# A minibinder for an HMA domain-containing protein

An aspartate on a strand marks this site on the target, an HMA domain-containing protein. Two glutamates join it in an acidic patch, beside a glycine-phenylalanine loop and a cysteine-bearing loop that leads into a helix.

Target sequence: MKTVTLNIEGMTCGGCVNSVTRILEAVEGVEKAHVDLASGRAVINIAEGKTDTAQLIEAIENAGFDASLPA

Starting binder, 89 residues: SMIFRFKLTVAEAKVQVFNNLYLRFKYSDSADGQLMRDIKTAIEEAQNALKAALEAAGPKDRQDVEDLIHIYKGREERTEARMKAKLAQ

Predicted starting complex, target first:
Amino acid sequence: MKTVTLNIEGMTCGGCVNSVTRILEAVEGVEKAHVDLASGRAVINIAEGKTDTAQLIEAIENAGFDASLPA
Amino acid sequence: SMIFRFKLTVAEAKVQVFNNLYLRFKYSDSADGQLMRDIKTAIEEAQNALKAALEAAGPKDRQDVEDLIHIYKGREERTEARMKAKLAQ
């Protein structure tokens, strides 16, 4: 079990939060995703070996949002 | 309708072309002038296709198109900002 935190740009409404949550939860190896509109962050619990940070970023960015690791 | 579904499919394809070019630009170490020109073309094509799909959308489909436009516009704005920043260097 590993926790990944990402900054997400492009989430401007509650519908976008729901979309990003569904996108992350659809990635194999994601156990839980919590997306917060106010902070622009997602906290994702993943099973190592099934996915990693790069795959999470790719899924988000393919949907039209931008993702990065927090500083 | 068949017309709306066609226009939506075209719009989705154009947006994906733009997304792919933008991601190449975002992760590029250099300011590639041809890539920037290709992105500007893709922006124009996506804008036109989204407008056409929105105009063809009936009441039950309008929100889906507006959601797509909303996501696209956010990325378009960030793309233009990134291009301006690279040109100012």

All structures and outcomes here are computed predictions, with no experimental check. Each step makes one or more replacements in the incumbent, the best binder so far.

At the start, binder helix 1 sets Tyr22 against target Asp66 and places Leu23 and Tyr27 against target Glu61, while its Lys26 forms salt bridges to both acids. On binder helix 3, His70 meets target Thr12, and Ile71 rests on target Gly64 and Phe65. The same helix offers Arg75 and Arg78 to the target's acids and backbone.

## The cysteine loop and the periphery

The first step changes binder phenylalanine 4 to tyrosine, and the predicted effect is neutral. Neither ring keeps contact with the target from this position on helix 1, so the added hydroxyl appears to have no partner there. The incumbent stays.

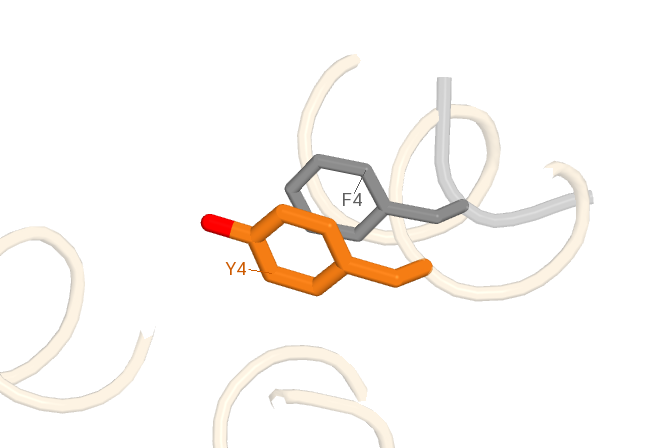
Phenylalanine 4 to tyrosine, with the old side chain gray and the new one orange; target residues, blue in close-ups, are too distant to appear here. Throughout, dashed lines are the polar contacts of just the one model drawn; a bond that most other predictions lack is treated as absent in the text.

With histidine 70 to alanine and lysine 73 to arginine, both on helix 3, the binder is predicted to bind better and becomes the incumbent. His70 gives up its hydrogen bond and packing with target Thr12, and Ala70 only grazes Thr12 and Cys13. Position 73 has no lasting contact in either form. Meanwhile, binder Asp67 comes to rest on target Cys13, and binder Ile71 on target Cys16. A smaller residue at 70 may let the helix settle against the cysteines, though the two replacements are not tested apart.

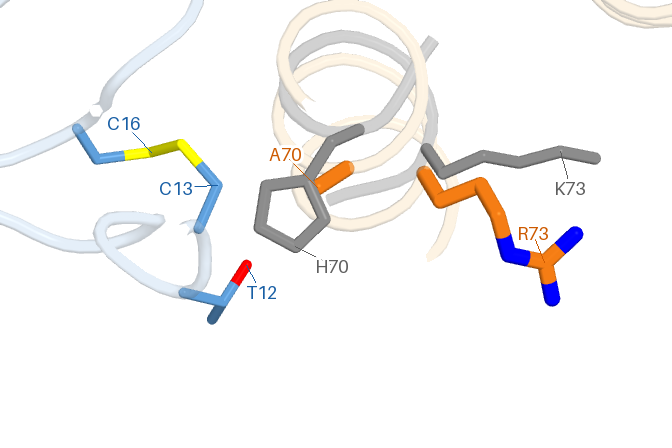
Histidine 70 to alanine and lysine 73 to arginine, with target Thr12, Cys13 and Cys16.

Tyrosine 22 to glycine on helix 1 comes with glycine 74 to serine on helix 3. The predicted effect is negative, and neither is kept. Gly22 loses the tyrosine's hydrogen bond and packing with target Asp66, while Ser74 just brushes target Gly10. Binder Arg78 and Arg82 gain contacts with Asp66, but binder Ile71 leaves target Gly64, and binder Arg75 and Arg78 lose hydrogen bonds to the target backbone at Glu61 and Gly64, respectively. Glycine may cost both a contact and some helix stability.

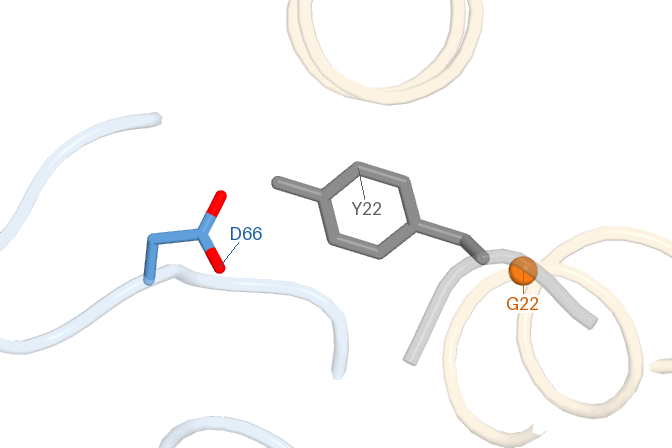
Tyrosine 22 to glycine, with target Asp66.

The next step pairs glycine 74 to serine with alanine 31 to valine. This variant is predicted to bind better, and both replacements carry forward. Ser74 lightly touches target Gly10 and Thr12, where glycine had no steady contact, and position 31, in a binder loop, stays off the target. Binder Gln16 gains a hydrogen bond to the backbone of target Asn62. Credit cannot be divided, but serine's presence here suggests that Gly22 was the liability in the previous step.

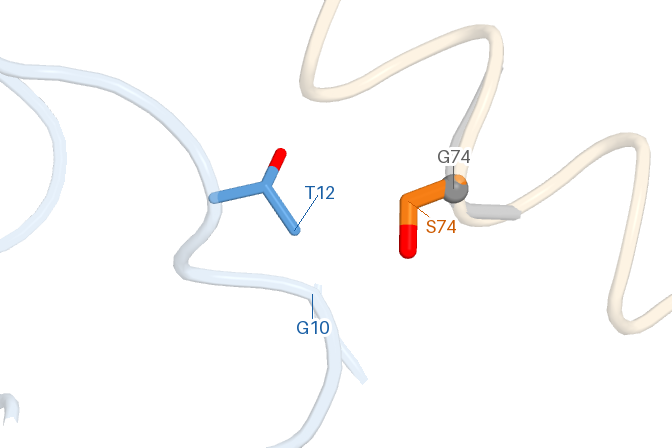
Glycine 74 to serine, with target Gly10 and Thr12.

For glutamate 12 to glutamine, aspartate 32 to serine and glutamate 80 to phenylalanine together, the predicted effect is positive, and all enter the incumbent. These binder positions lie in helix 1, a loop and helix 3, respectively. None holds the target before or after, so contacts do not explain the gain. Each replacement removes a negative charge, which might ease the approach to an acidic site.

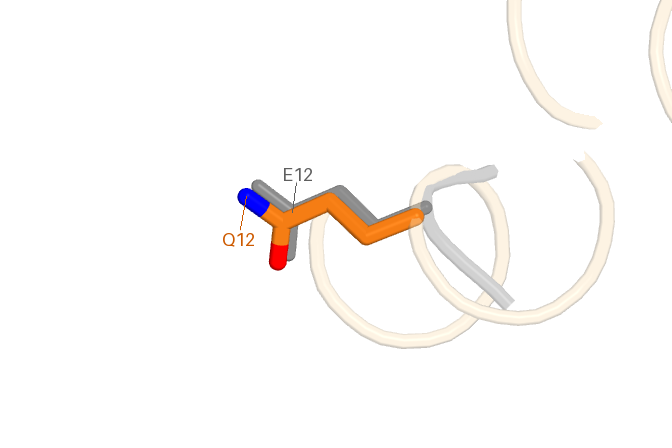
Glutamate 12 to glutamine, with no target residue near enough to draw.

Changing valine 15 to lysine on helix 1 gives a binder predicted to bind far worse, and it is dropped. Neither residue steadily touches the target. Binder Asn19 gains a hydrogen bond to the backbone of target Asn62, and binder Tyr72 now leans on target Gly64. These gains hint at a shifted fit but leave the loss unexplained. Extra positive charge is evidently no general recipe.

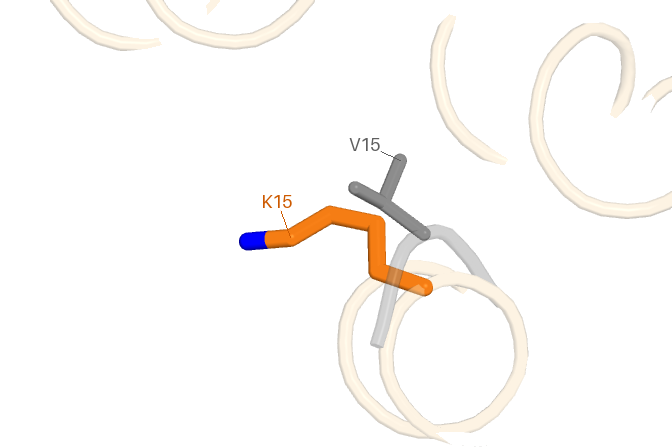
Valine 15 to lysine, with no target residue within drawing distance.

## The acidic patch and the neighbouring loops

Lysine 60 to glutamate and arginine 75 to phenylalanine, both on binder helix 3, have a strongly negative predicted effect. The variant cannot be placed reliably on the target, and the incumbent stands. Lys60 has no steady contact to lose. Arg75, however, forms a salt bridge with target Asp66, lies against Gly64 and hydrogen bonds to the backbone of Glu61, Gly64 and Phe65. Phenylalanine offers neither charge nor side-chain hydrogen bond donors, making it the likelier cause.

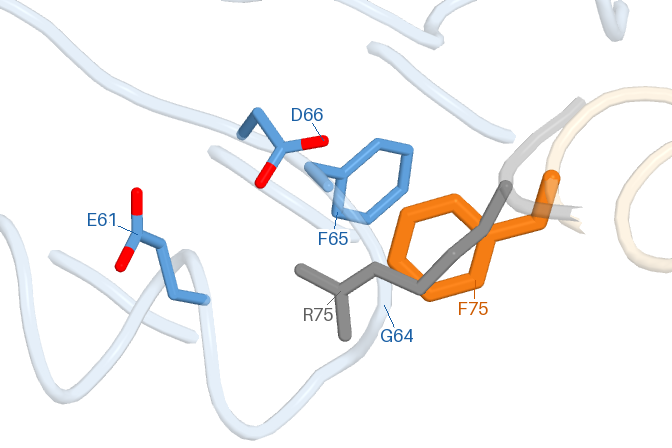
Arginine 75 to phenylalanine, overlaid on the earlier pose, with target Glu61, Gly64, Phe65 and Asp66.

On the same helix, serine 74 to threonine accompanies arginine 78 to histidine. The binder is predicted to bind much worse, with no dependable pose, and is discarded. In the incumbent, Ser74 only skims the target, whereas Arg78 pairs with target Glu9 and Asp66 and hydrogen bonds to the Gly64 backbone. Histidine, shorter and mostly uncharged, probably cannot span these partners. Threonine's branching may also suit the helix poorly.

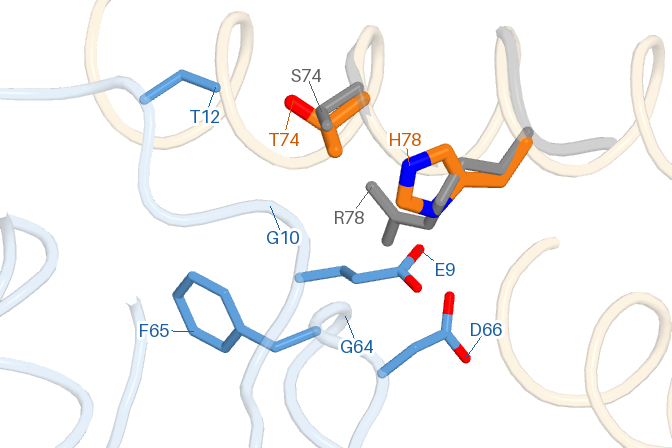
Arginine 78 to histidine and serine 74 to threonine, overlaid on the earlier pose, with target Glu9, Gly10, Thr12, Gly64, Phe65 and Asp66.

Another step on helix 3 combines aspartate 67 to leucine with arginine 78 to threonine. The predicted effect is strongly negative, so both are set aside. Binder Leu67 lies against target Gly15, whereas Asp67 lay against Cys13, and binder Thr78 keeps none of the arginine's contacts. A short, neutral side chain seems unable to engage the acids, although the shift at 67 may contribute.

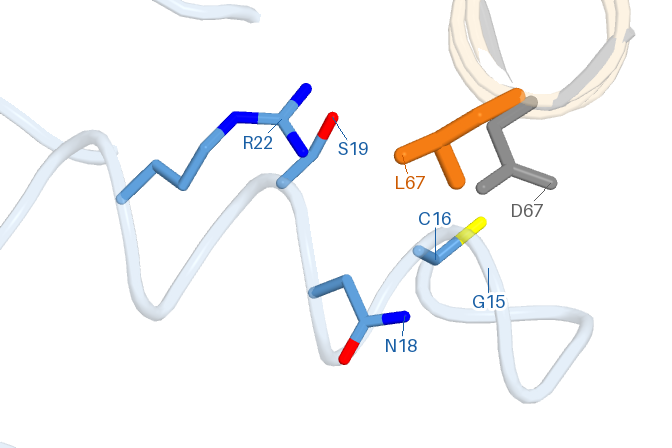
Aspartate 67 to leucine, with the old binder overlaid on the new pose, beside target Gly15, Cys16, Asn18, Ser19 and Arg22.

With asparagine 19 to methionine on helix 1 and isoleucine 71 to leucine on helix 3, the binder is predicted to bind far worse. Its placement becomes uncertain, and the incumbent remains. Binder Asn19 makes only glancing contact with target Asn62, Ala63 and Gly64, while binder Ile71 nestles among target Cys13, Cys16, Gly64 and Phe65. Leucine is similarly hydrophobic but branches differently, so shape may matter here. The longer methionine could also crowd the interface.

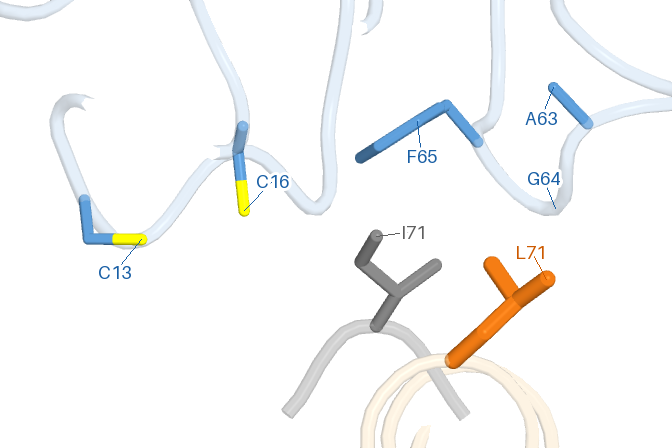
Isoleucine 71 to leucine, with target Cys13, Cys16, Ala63, Gly64 and Phe65.

Asparagine 19 to isoleucine, tyrosine 22 to glycine and arginine 75 to phenylalanine are then tried together. Their predicted effect is sharply negative, no convincing complex emerges, and none is kept. The binder loses two side chains that hold target Asp66, and puts a hydrophobic one where Asn19 grazed the target. Stripping partners from the aspartate is a plausible cause, though no replacement is isolated.

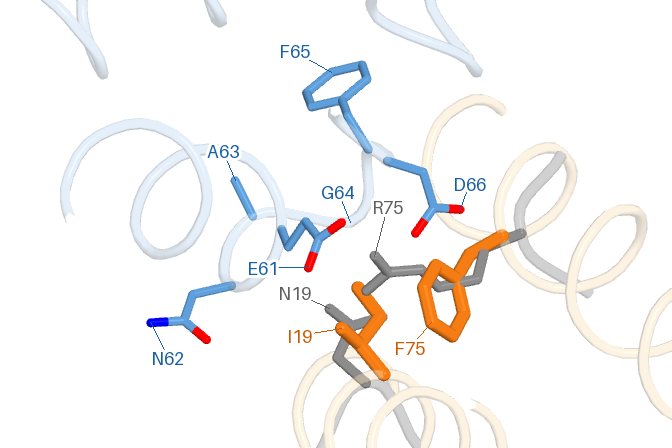
Arginine 75 to phenylalanine and asparagine 19 to isoleucine, overlaid on the earlier pose, with target Glu61, Asn62, Ala63, Gly64, Phe65 and Asp66.

Tyrosine 22 to histidine, made alone on helix 1, has a positive predicted effect and joins the incumbent. His22 keeps both the hydrogen bond and the packing with target Asp66, and binder Arg78 now also packs against that aspartate. Unlike glycine, the smaller polar ring preserves the tyrosine's role, perhaps while leaving the arginine more room.

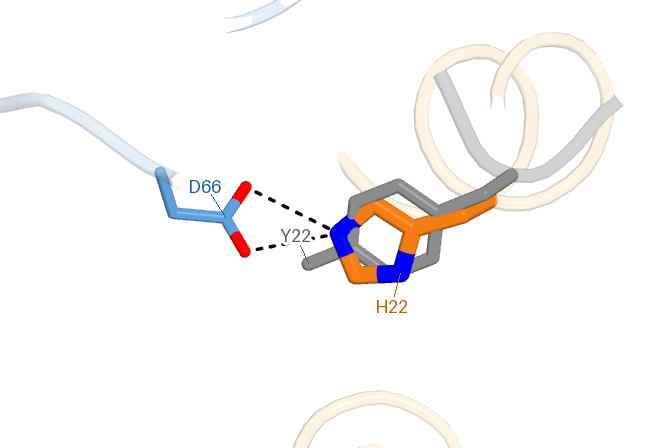
Tyrosine 22 to histidine, with target Asp66.

## The binding face of helix 3

A binder carrying isoleucine 71 to leucine and arginine 78 to asparagine is predicted to bind much worse. It finds no reliable position and is dropped. In the incumbent, Ile71 sits against the target's cysteines and Phe65. Binder Arg78 packs against target Glu9 and Asp66, with a salt bridge to the latter and a hydrogen bond to the Gly64 backbone. Asparagine lacks that reach and charge, and leucine may fit less snugly, so either could be responsible.

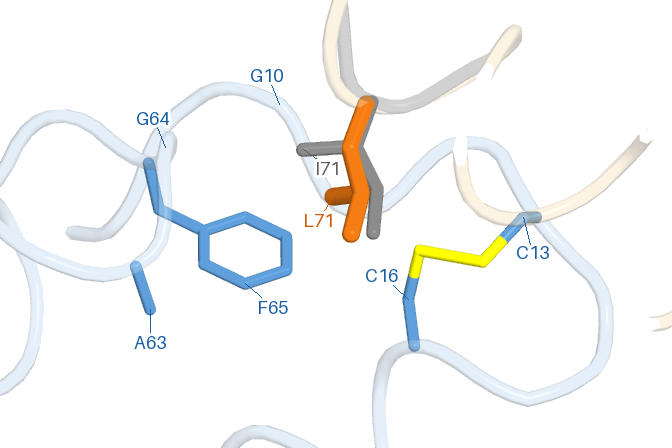
Isoleucine 71 to leucine, overlaid on the earlier pose, with target Gly10, Cys13, Cys16, Ala63, Gly64 and Phe65.

When aspartate 67 to threonine is joined by arginine 75 to phenylalanine, the predicted effect is strongly negative. The pose is unresolved and the incumbent stays. The step alters the binder residue resting on target Cys13 and removes the one linking target Asp66 to the Glu61 and Phe65 backbone. Earlier variants with Phe75 point toward the lost arginine as the main cost.

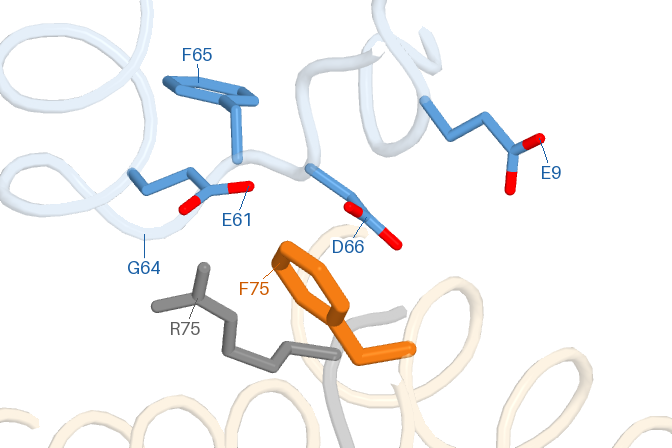
Arginine 75 to phenylalanine, with target Glu9, Glu61, Gly64, Phe65 and Asp66.

Alanine 70 to glutamate is next combined with arginine 75 to phenylalanine. This binder is predicted to bind far worse, lacks a trustworthy pose and is not kept. Glutamate adds bulk and charge where alanine just reaches target Thr12 and Cys13. Still, Phe75 fares badly whatever accompanies it, which implicates the loss of the arginine's polar contacts.

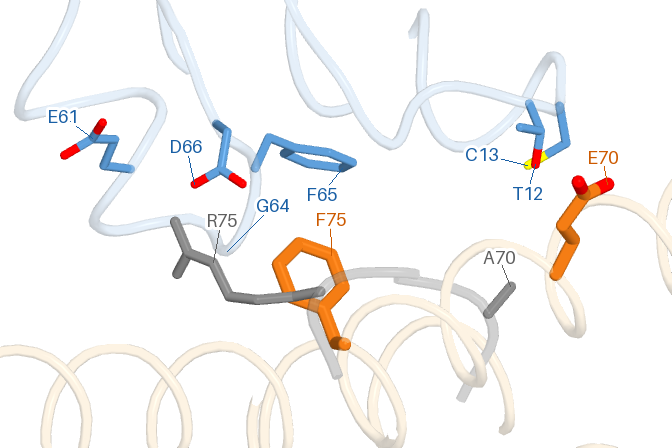
Arginine 75 to phenylalanine and alanine 70 to glutamate, with target Thr12, Cys13, Glu61, Gly64, Phe65 and Asp66.

Arginine 78 to lysine comes with asparagine 19 to glutamate and leucine 23 to valine on binder helix 1. The predicted effect is heavily negative, with no settled placement, and the incumbent holds. Lysine keeps the charge but lacks arginine's flat, multi-donor tip for engaging target Asp66 and Gly64 together. Valine may fall short of target Glu61, which Leu23 touches, and binder Glu19 brings negative charge toward an acidic site. Any of these could contribute.

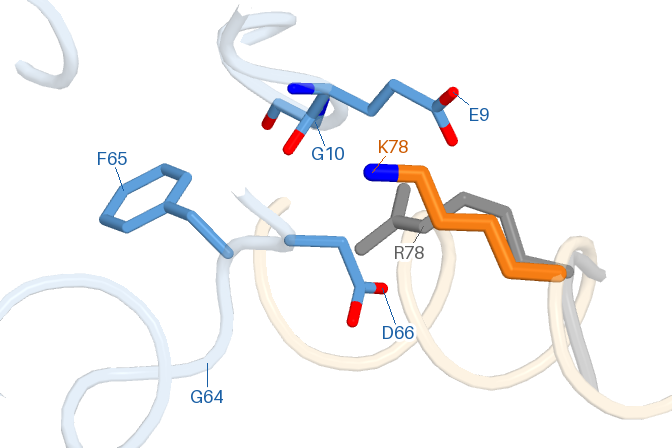
Arginine 78 to lysine, overlaid on the earlier pose, with target Glu9, Gly10, Gly64, Phe65 and Asp66.

## The whole interface

The best design overall is the incumbent formed by tyrosine 22 to histidine. It also carries Gln12, Val31, Ser32, Ala70, Arg73, Ser74 and Phe80. It is predicted to bind far better than the start, with a confidently modelled interface.

Final sequence: SMIFRFKLTVAQAKVQVFNNLHLRFKYSDSVSGQLMRDIKTAIEEAQNALKAALEAAGPKDRQDVEDLIAIYRSREERTFARMKAKLAQ

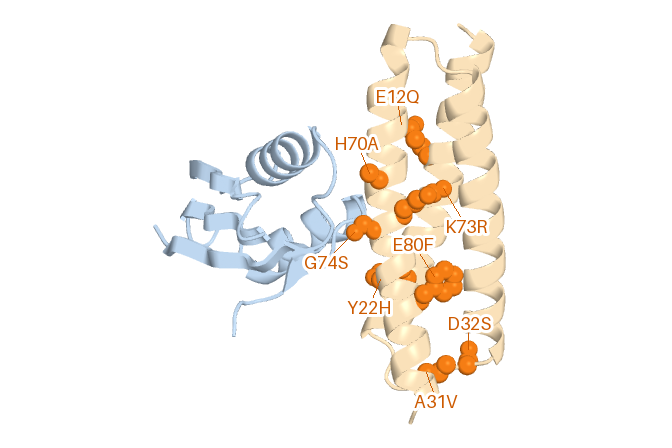
The final complex, with the target pale blue, the binder pale orange and side chains that differ from the start as orange spheres.

The predictions favor a binder that surrounds target Asp66 with positive charge and hydrogen bond donors: arginines at 75 and 78, which also hold the target backbone, lysine at 26, and a polar ring at 22, preferably histidine. Binder Leu23 and Tyr27 cover target Glu61, and binder Gln16 reaches the backbone of target Asn62. Toward the target's cysteines, the favored binder has hydrophobic Ile71 and Asp67 in contact, with small residues at 70 and 74.

The predictions argue against replacing either interface arginine, even with lysine at 78, and against leucine at 71, glycine at 22 or replacing binder Asn19, although all of these are seen only alongside other replacements. Lysine at binder position 15 is disfavored on its own, so positions without steady target contact also need care.